# Minibinder design against an FAD:protein FMN transferase

The target is an FAD:protein FMN transferase from Actinomycetes, an enzyme that attaches FMN to proteins. The site lies near the C-terminal end of the sequence shown, where a β-strand runs beside a short helix.

Target sequence: MTASVQWPVWSATARLLVTEPAALPEARVLTERLLAAIDLACSRFRPDSELARHPAGAPAPVSPLLAELVRTALSAAEASDGAVDPTVGGAMAALGYDRDIAEIRVDDRDLPVTVVPGWQHVMLTGTTLTIPHGITLDLGATAKAYAAHRCATDIAVKLRTGVLVNLGGDIATAGPAPHGGWQILVQDKENDEPCTISLPAGAAITTSSTVRRTWRRGGRLLHHVLDPATGLPAARTWRSVSVVADRCVDANTLSTATLVRGPAMVRAHGVPARLVAANGSISTLGGWP

Starting binder, 63 residues: MSKEVEILDKDGKLIKVVPANEVLQIRHKGKTFYEYEGLYMLERDGKYIVIGKSMEEAEEYLK

Computed backbone of the complex, before any changes:
């Protein structure tokens, strides 16, 4: 028998599922503690975050957690050839995403054109971080997947349970799976045909979409998945992309890169992927179940 | 691990050989077809036969 709980965080839903019901209360405490620490490390929306206070232009030390979050984002940028790029923070803010998505109001001003500087300009050596003047990092693309993975791993080890951690659609698992595997509903709209898959123990699945985080500016409906080449939201060719991988950050990197640049970004990796097009067609590759 | 499949033109001439897991399966309006690098195809006897170079051409072929 499994037990579960869910609660709001980061304008999304956090959900835990454990195979040992007695572990659930402490699993939630561990998760909330890590999410609070990550928020304090890297949130663009709070001036007291470690990242917000990091000096521009010169090398300076960072905490081990912020170093790991930045390393994760820079590795995803390199792996995706820049399709997932943490230096989009300035473009995000310029488009109006400078506060929690729930707090953004309709804005009639035109869309600014912002050059995304490129992750290659950000240097991390050990725990020493250099962010050049004029660059604002957004770690949000990878931080949820990193958090889901780390929560799942920590819970499984410390509490000796199988666990599934879902942070807004970024799902990581650790420890023994239930009989038949973890049952995951893949559905981005309530009335879509449901797609349920079975994840083996330790697998991850993430979904990147153009429909979950939106706001209005300049007469347009924007979404938060930017194309770093333009500094604007990615074209809505794909409504959502789901990827299964061994590591949650790898799944997230591929699902986001595929949303931005299309199925070529995931094709050669041999991992299961499901793409929902704007016209409603469903495309799969990599042995999607 | 690198199972491969042949992509043929409408006359049966080999265009290319690609890894099977890189062929995109598409379900659209009750029909199933396939895509690789802009080539839209049907599966026949373990091979892929090009039927168009766009979604629109593939849909027209299947009428």
């Amino acid at each position: 028998m499994t037990a579960s709980v869910q609660w709001p965080v980061w304008s999304a839903t956090a959900r835990l599922l454990v195979t040992e019901p007695a572990a659930l209360p402490e699993a939630r405490v561990l998760t909330e503690r890590l999410l609070a620490a990550i928020d304090l490390a890297c949130s663009r929306f709070r001036p007291d975050s470690e990242l917000a206070r990091h000096p521009a232009g010169a090398p300076a030390p960072v905490s081990p957690l912020l170093a790991e979050l930045v390393r994760t984002a820079l590795s995803a940028a390199e792996a995706s050839d820049g399709a997932v790029d943490p230096t989009v923070g300035g473009a995000m803010a310029a488009l109006g995403y400078d506060r929690d998505i729930a707090e953004i109001r309709v804005d009639d001003r035109d869309l600014p054109v912002t050059v995304v500087p490129g992750w290659q300009h950000v240097m991390l050596t050990g725990t020493t971080l250099t962010i050049p003047h004029g660059i604002t990092l957004d770690l949000g693309a990878t931080a949820k997947a990193y958090a889901a993975h780390r929560c799942a791993t920590d819970i499984a080890v410390k509490l000796r349970t199988g666990v599934l951690v879902n942070l807004g659609g970024d799902i990581a698992t650790a420890g023994p799976a239930p009989h038949g595997g973890w049952q995951i509903l893949v559905q981005d709209k309530e009335n879509d045909e449901p797609c349920t898959i079975s994840l083996p123990a330790g697998a991850a699945i993430t979904t990147s979409s153009t429909v979950r985080r939106t706001w209005r500016r300049g007469g347009r409906l924007l979404h938060h998945v930017l194309d770093p080449a333009t500094g604007l939201p990615a074209a809505r060719t794909w409504r959502s992309v789901s990827v299964v991988a061994d590591r949650c950050v790898d799944a997230n990197t591929l699902s986001t890169a595929t949303l931005v640049r299309g199925p070529a970004m995931v094709r050669a990796h041999g991992v299961p992927a499901r793409l929902v097009a704007a016209n409603g067609s469903i495309s799969t590759l990599g042995g999607w179940p | 691990m690198s199972k491969e499949v042949e992509i043929l033109d409408k006359d049966g001439k080999l265009i290319k050989v690609v890894p099977a897991n890189e062929v995109l399966q598409i379900r659209h309006k009750g029909k199933t077809f396939y895509e690789y690098e802009g080539l839209y195809m049907l599966e026949r006897d373990g091979k892929y036969i090009v039927i168009g170079k766009s979604m629109e051409e593939a849909e027209e072929y299947l009428k």

All structures and outcomes here were computed, so the binding effects, however plausible, remain predictions. Residues numbered above 63 belong to the target.

The starting binder lay along the target's S281–L285 strand, with backbone hydrogen bonds from Q25 to T284 and R27 to I282, and from loop residue N21 to G286. Binder L24 and H28 packed along this stretch, while E22, E35 and Y36 met R267 on the target helix. Each design was made from, and compared with, the best one so far, called the baseline.

## 1. Y36->I

The predicted affinity of the Y36->I variant came out behind the baseline. On the binder's fourth strand, Y36 had packed against target R267, whereas isoleucine only grazed it. Binder E22 also lost its packing on A268. A broad aromatic ring probably suits arginine's flat guanidinium group better than a short, branched side chain does.

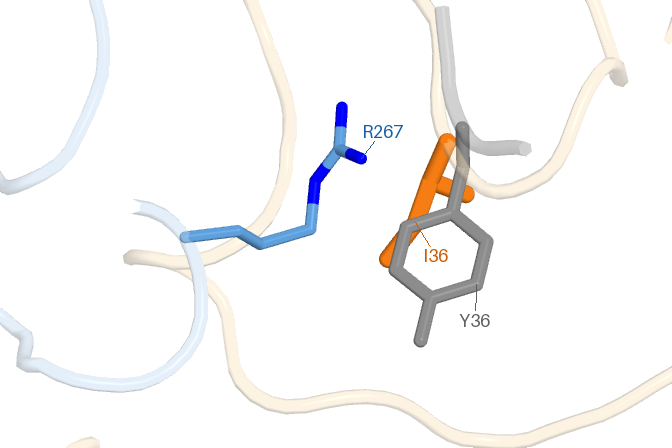
Y36->I beside target R267, with the old side chain in gray, the new one in orange and the target in blue. These views use one predicted model apiece and draw its polar contacts as dashes; some don't hold up in repeat predictions, and the text doesn't count them.

## 2. V23->I + I26->M

V23->I + I26->M was predicted to be a much poorer binder. Loop position 23 kept its faint contact with target T284 and L285. On the third strand, methionine 26 brushed I282 and S283 but no longer S281. Binder Q25 lost its side-chain hydrogen bond to T284, and H28 stopped packing on N279 while gaining a hydrogen bond to S281. The strand may have shifted, though this design alone could not separate the mutations.

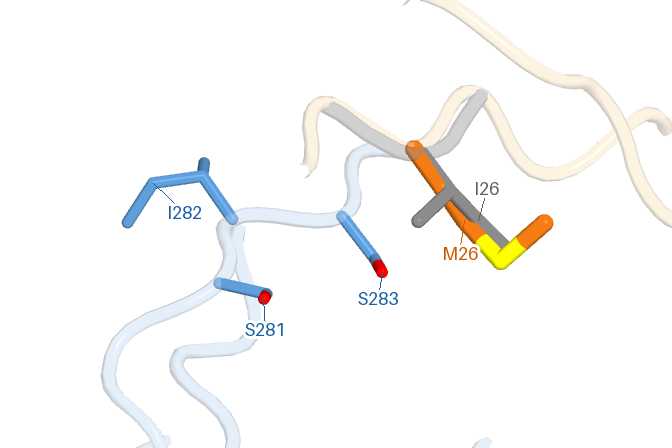
I26->M with target S281, I282 and S283.

## 3. I26->S + E35->M

The I26->S + E35->M variant was predicted to bind far worse, and it could not be placed reliably on the target. Methionine lacks the charge behind E35's salt bridge to target R267. Serine removed most of the hydrophobic bulk at 26, which had only lightly touched S281–S283. Either mutation, or both, could have been responsible.

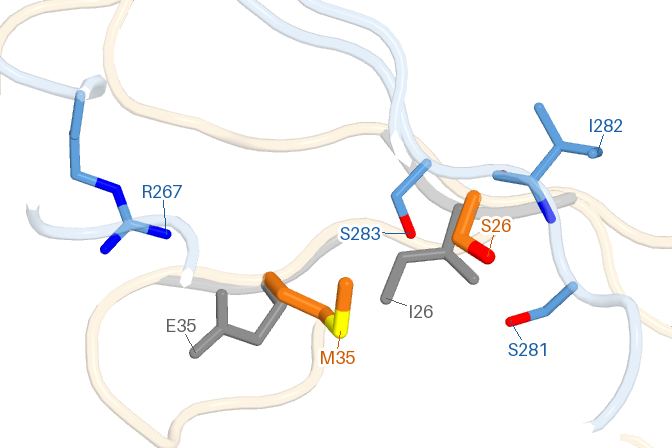
I26->S + E35->M laid onto the baseline pose, with target R267 and S281–S283.

## 4. E37->D

Predicted binding by the E37->D variant resembled that of the baseline. Both acids made only marginal contact with target R267 from this binder loop, so shortening the side chain while keeping its charge apparently cost little. The baseline kept E37.

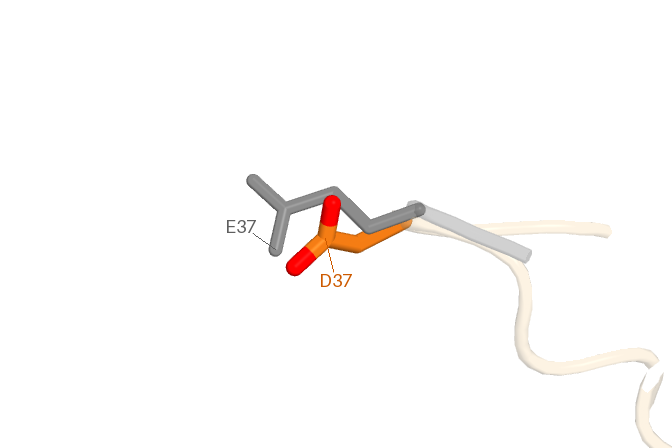
E37->D, with no target residue near enough to be drawn.

## 5. N21->L + E22->Q

In computed affinity, N21->L + E22->Q came out ahead of the baseline. Leucine kept the backbone hydrogen bond to target G286 and added packing against that residue. Glutamine retained the backbone hydrogen bond and packing with R267 but no longer packed on A268, and binder Q25 lost its side-chain bond to T284.

Glycine leaves exposed backbone that a leucine can cover, which may explain the gain, although neither mutation was tested alone. Both were carried into the new baseline.

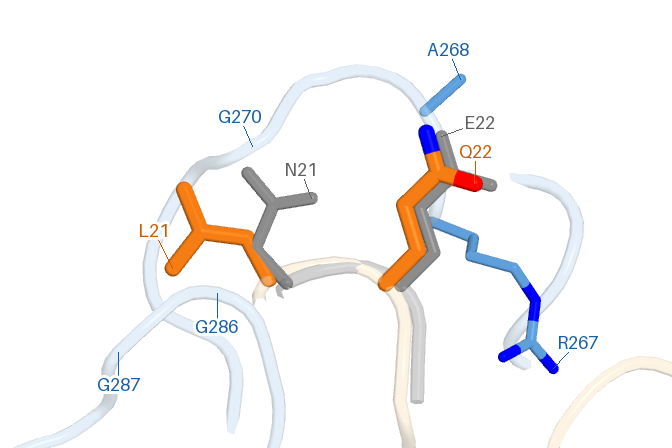
N21->L + E22->Q with target R267, A268, G270, G286 and G287.

## 6. V23->A

The prediction for V23->A was a severely impaired binder. Like valine, alanine made only slight contact with target T284 and L285, and it also grazed R267. Binder L24 lost its packing on T284, while H28 gained a hydrogen bond to S281. These small changes hardly explain so large a drop. Valine's bulk may instead support the binder's loop as it enters the strand.

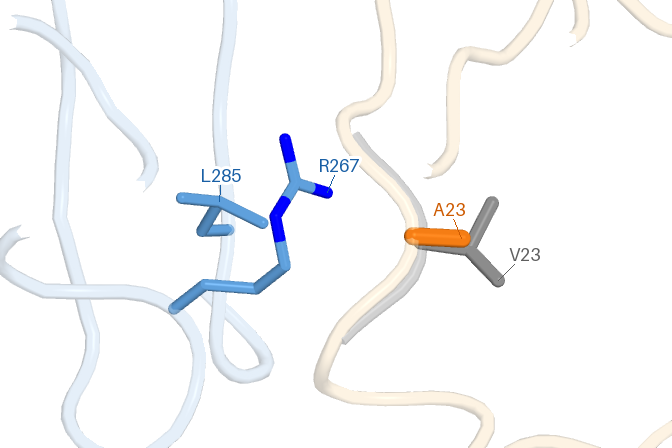
V23->A with target R267 and L285.

## 7. V23->I

The V23->I variant was expected to bind about as well as the baseline, and valine stayed. The faint contacts with target T284 and L285 were unchanged. Isoleucine is β-branched and hydrophobic like valine, so it could plausibly give the same support. This cast suspicion on I26->M in design 2, although the baseline had since changed.

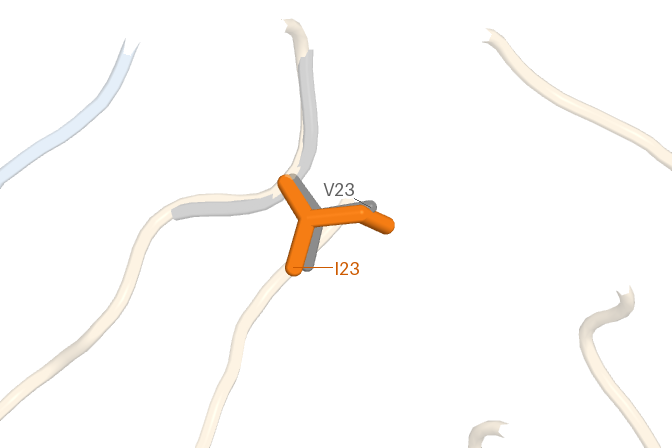
V23->I, with no target residue within drawing range.

## 8. Q22->N + I26->M

Modelled binding by Q22->N + I26->M trailed the baseline by a wide margin, and no dependable binding geometry emerged. Q22 had hydrogen-bonded to and packed on target R267, while I26 had lain lightly against S281–S283. The mutations shortened the amide in the loop and put a flexible, unbranched residue in the strand. Their separate effects could not be read from this design.

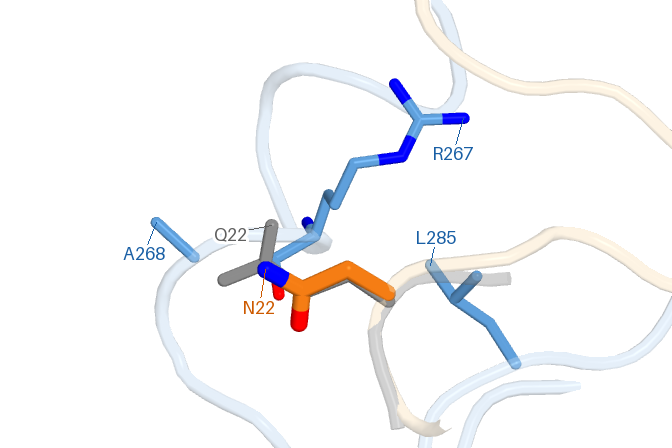
Q22->N with target R267, A268 and L285.

## 9. E35->A

The predicted affinity of E35->A fell far behind the baseline, and the binder's position on the target became uncertain. Alanine removed the carboxylate that had formed a salt bridge with target R267. Because this was the only mutation, it suggested that the charge pair anchored the binder's fourth strand to the helix. Losing it may also have contributed in design 3.

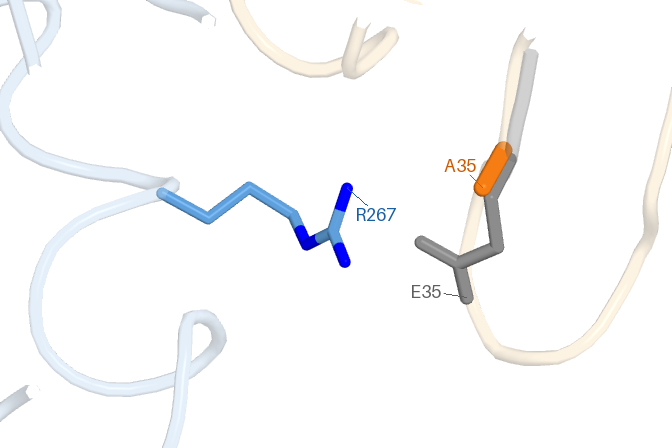
E35->A laid onto the baseline pose, with target R267.

## 10. Q22->N

Q22->N was predicted to give a weaker binder. Asparagine kept both the backbone hydrogen bond and the packing with target R267, so the contacts offered no clear explanation. Being one methylene shorter, it may fit the arginine less closely. The loss was milder than in design 8, implying that I26->M had added to the damage there.

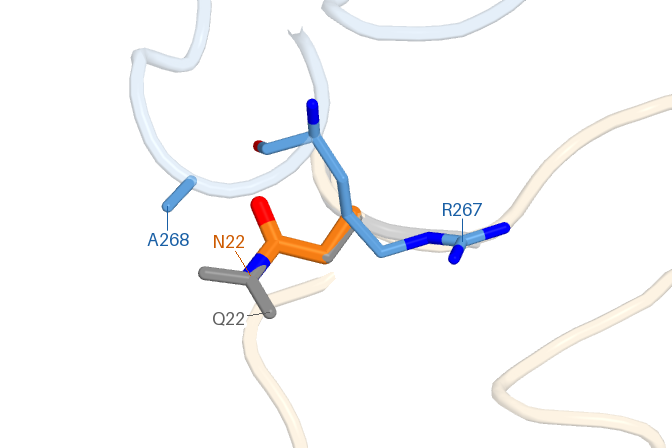
Q22->N with target R267 and A268.

## 11. L24->M

The L24->M variant was predicted to bind the target better. From the binder's third strand, leucine had packed on target S283, T284 and L285. Methionine kept S283 and L285, gave up T284 and reached P263 on the helix. Its longer, flexible side chain seemed to suit the largely nonpolar space between helix and strand. M24 joined L21 and Q22 in the baseline.

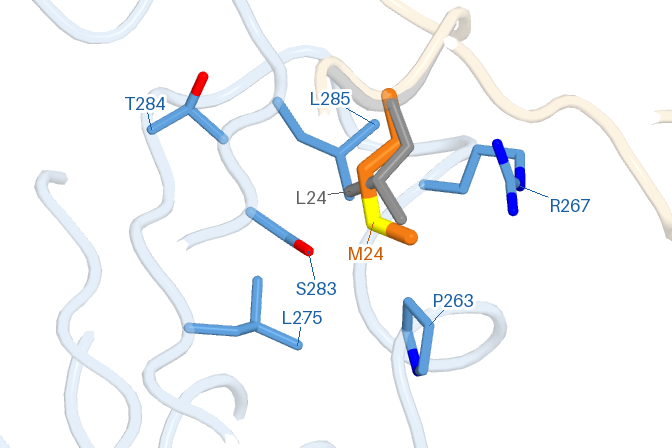
L24->M with target P263, R267, L275 and S283–L285.

## 12. Q25->T

Computed binding by Q25->T was on a par with the baseline. Threonine preserved the backbone hydrogen bond to target T284. Glutamine's side-chain bond had already disappeared in design 5, so there was probably little to lose by substituting another polar residue comfortable in a strand. Q25 was retained.

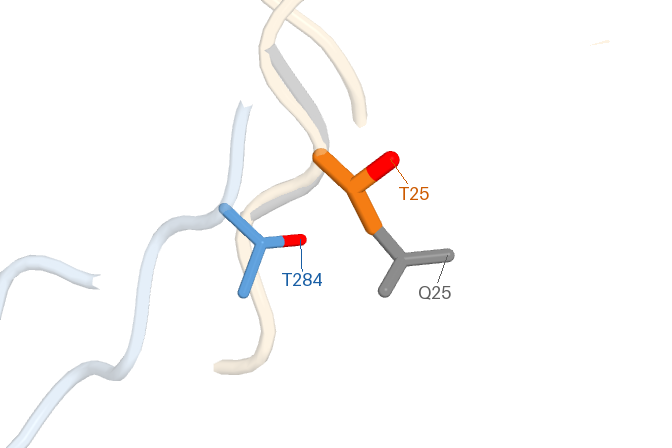
Q25->T with target T284.

## 13. V23->I + Q25->T

V23->I + Q25->T came out even with the baseline in predicted affinity. Isoleucine still skimmed target T284 and L285, and threonine maintained the backbone pairing with T284. Each mutation had been neutral alone, and together they showed no added benefit. Neither was adopted.

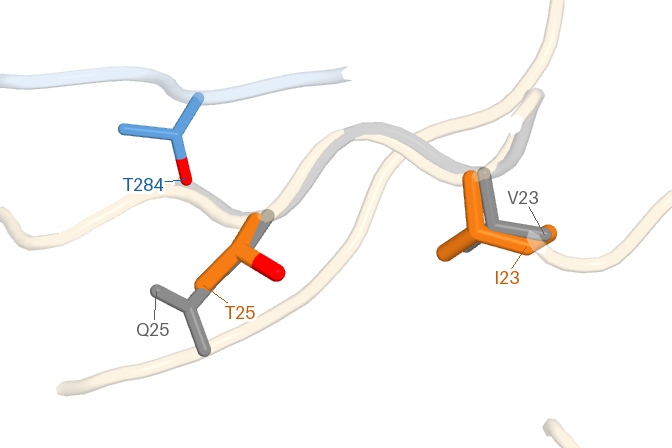
V23->I + Q25->T with target T284.

## 14. L21->Q + V23->W

The computed verdict on L21->Q + V23->W was a greatly weakened binder. Glutamine retained the hydrogen bond and packing with target G286, while tryptophan, despite its size, only grazed R267, T284 and L285. The contacts did not account for the drop. A more polar residue at 21, an oversized ring distorting the loop at 23, or both could have caused it.

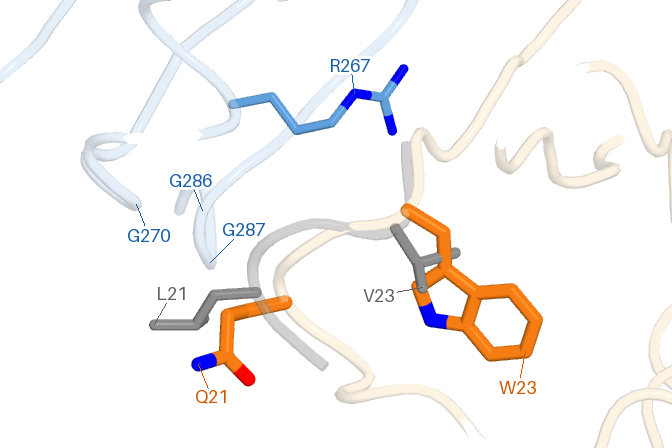
L21->Q + V23->W with target R267, G270, G286 and G287.

## 15. I26->Q

The I26->Q variant was predicted to bind much worse. Glutamine stayed in slight contact with target I282 and S283 but not S281, and binder H28 lost its packing on S281. Isoleucine had touched the target only lightly, so its value probably lay in holding the binder's strand in shape. That would fit the poor designs containing methionine or serine here, since neither is β-branched.

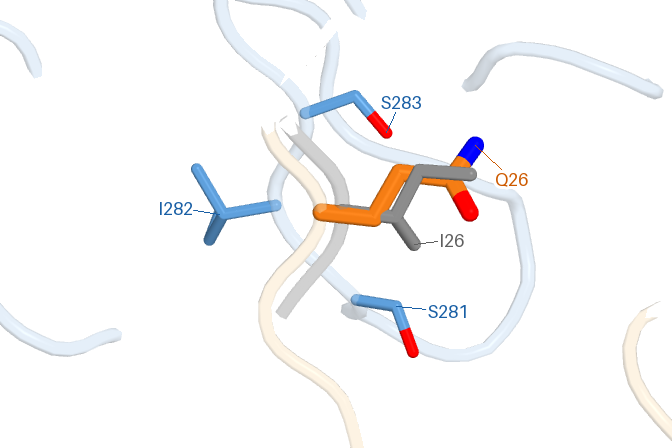
I26->Q with target S281, I282 and S283.

## Final design

The best design was design 11, carrying N21->L + E22->Q + L24->M. It was predicted to bind far better than the starting binder, with a confidently modelled interface.

Final sequence: MSKEVEILDKDGKLIKVVPALQVMQIRHKGKTFYEYEGLYMLERDGKYIVIGKSMEEAEEYLK

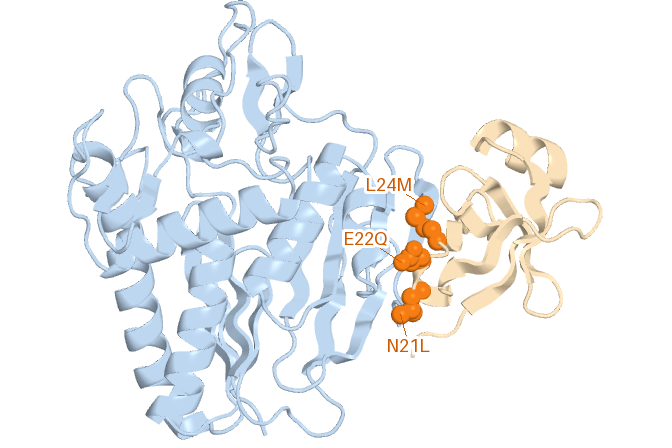
The whole final complex, with the target in pale blue, the binder in pale orange and the side chains that differ from the start as orange spheres.

## What the target wants

The predictions favored a binder that paired its backbone with the target strand, through Q25 and R27 against T284 and I282, with H28 packed on S281. Around target R267 they favored an acid at 35, an aromatic ring at 36, and glutamine over asparagine at 22. Methionine at 24 was preferred to leucine, apparently for its reach to P263. Leucine at 21, over G286, was part of a favored pair with Q22.

Binder positions 23 and 26 mattered despite their slight contact with the target. The predictions favored β-branched hydrophobic residues there: valine or isoleucine at 23, and isoleucine at 26. Threonine at 25 and aspartate at 37 were tolerated without gain.

The changes to avoid, by these predictions, were removing the charge at 35, swapping the ring at 36 for isoleucine, shortening 22, shrinking 23 to alanine and replacing I26. Glutamine at 21 and tryptophan at 23 were disfavored as a pair.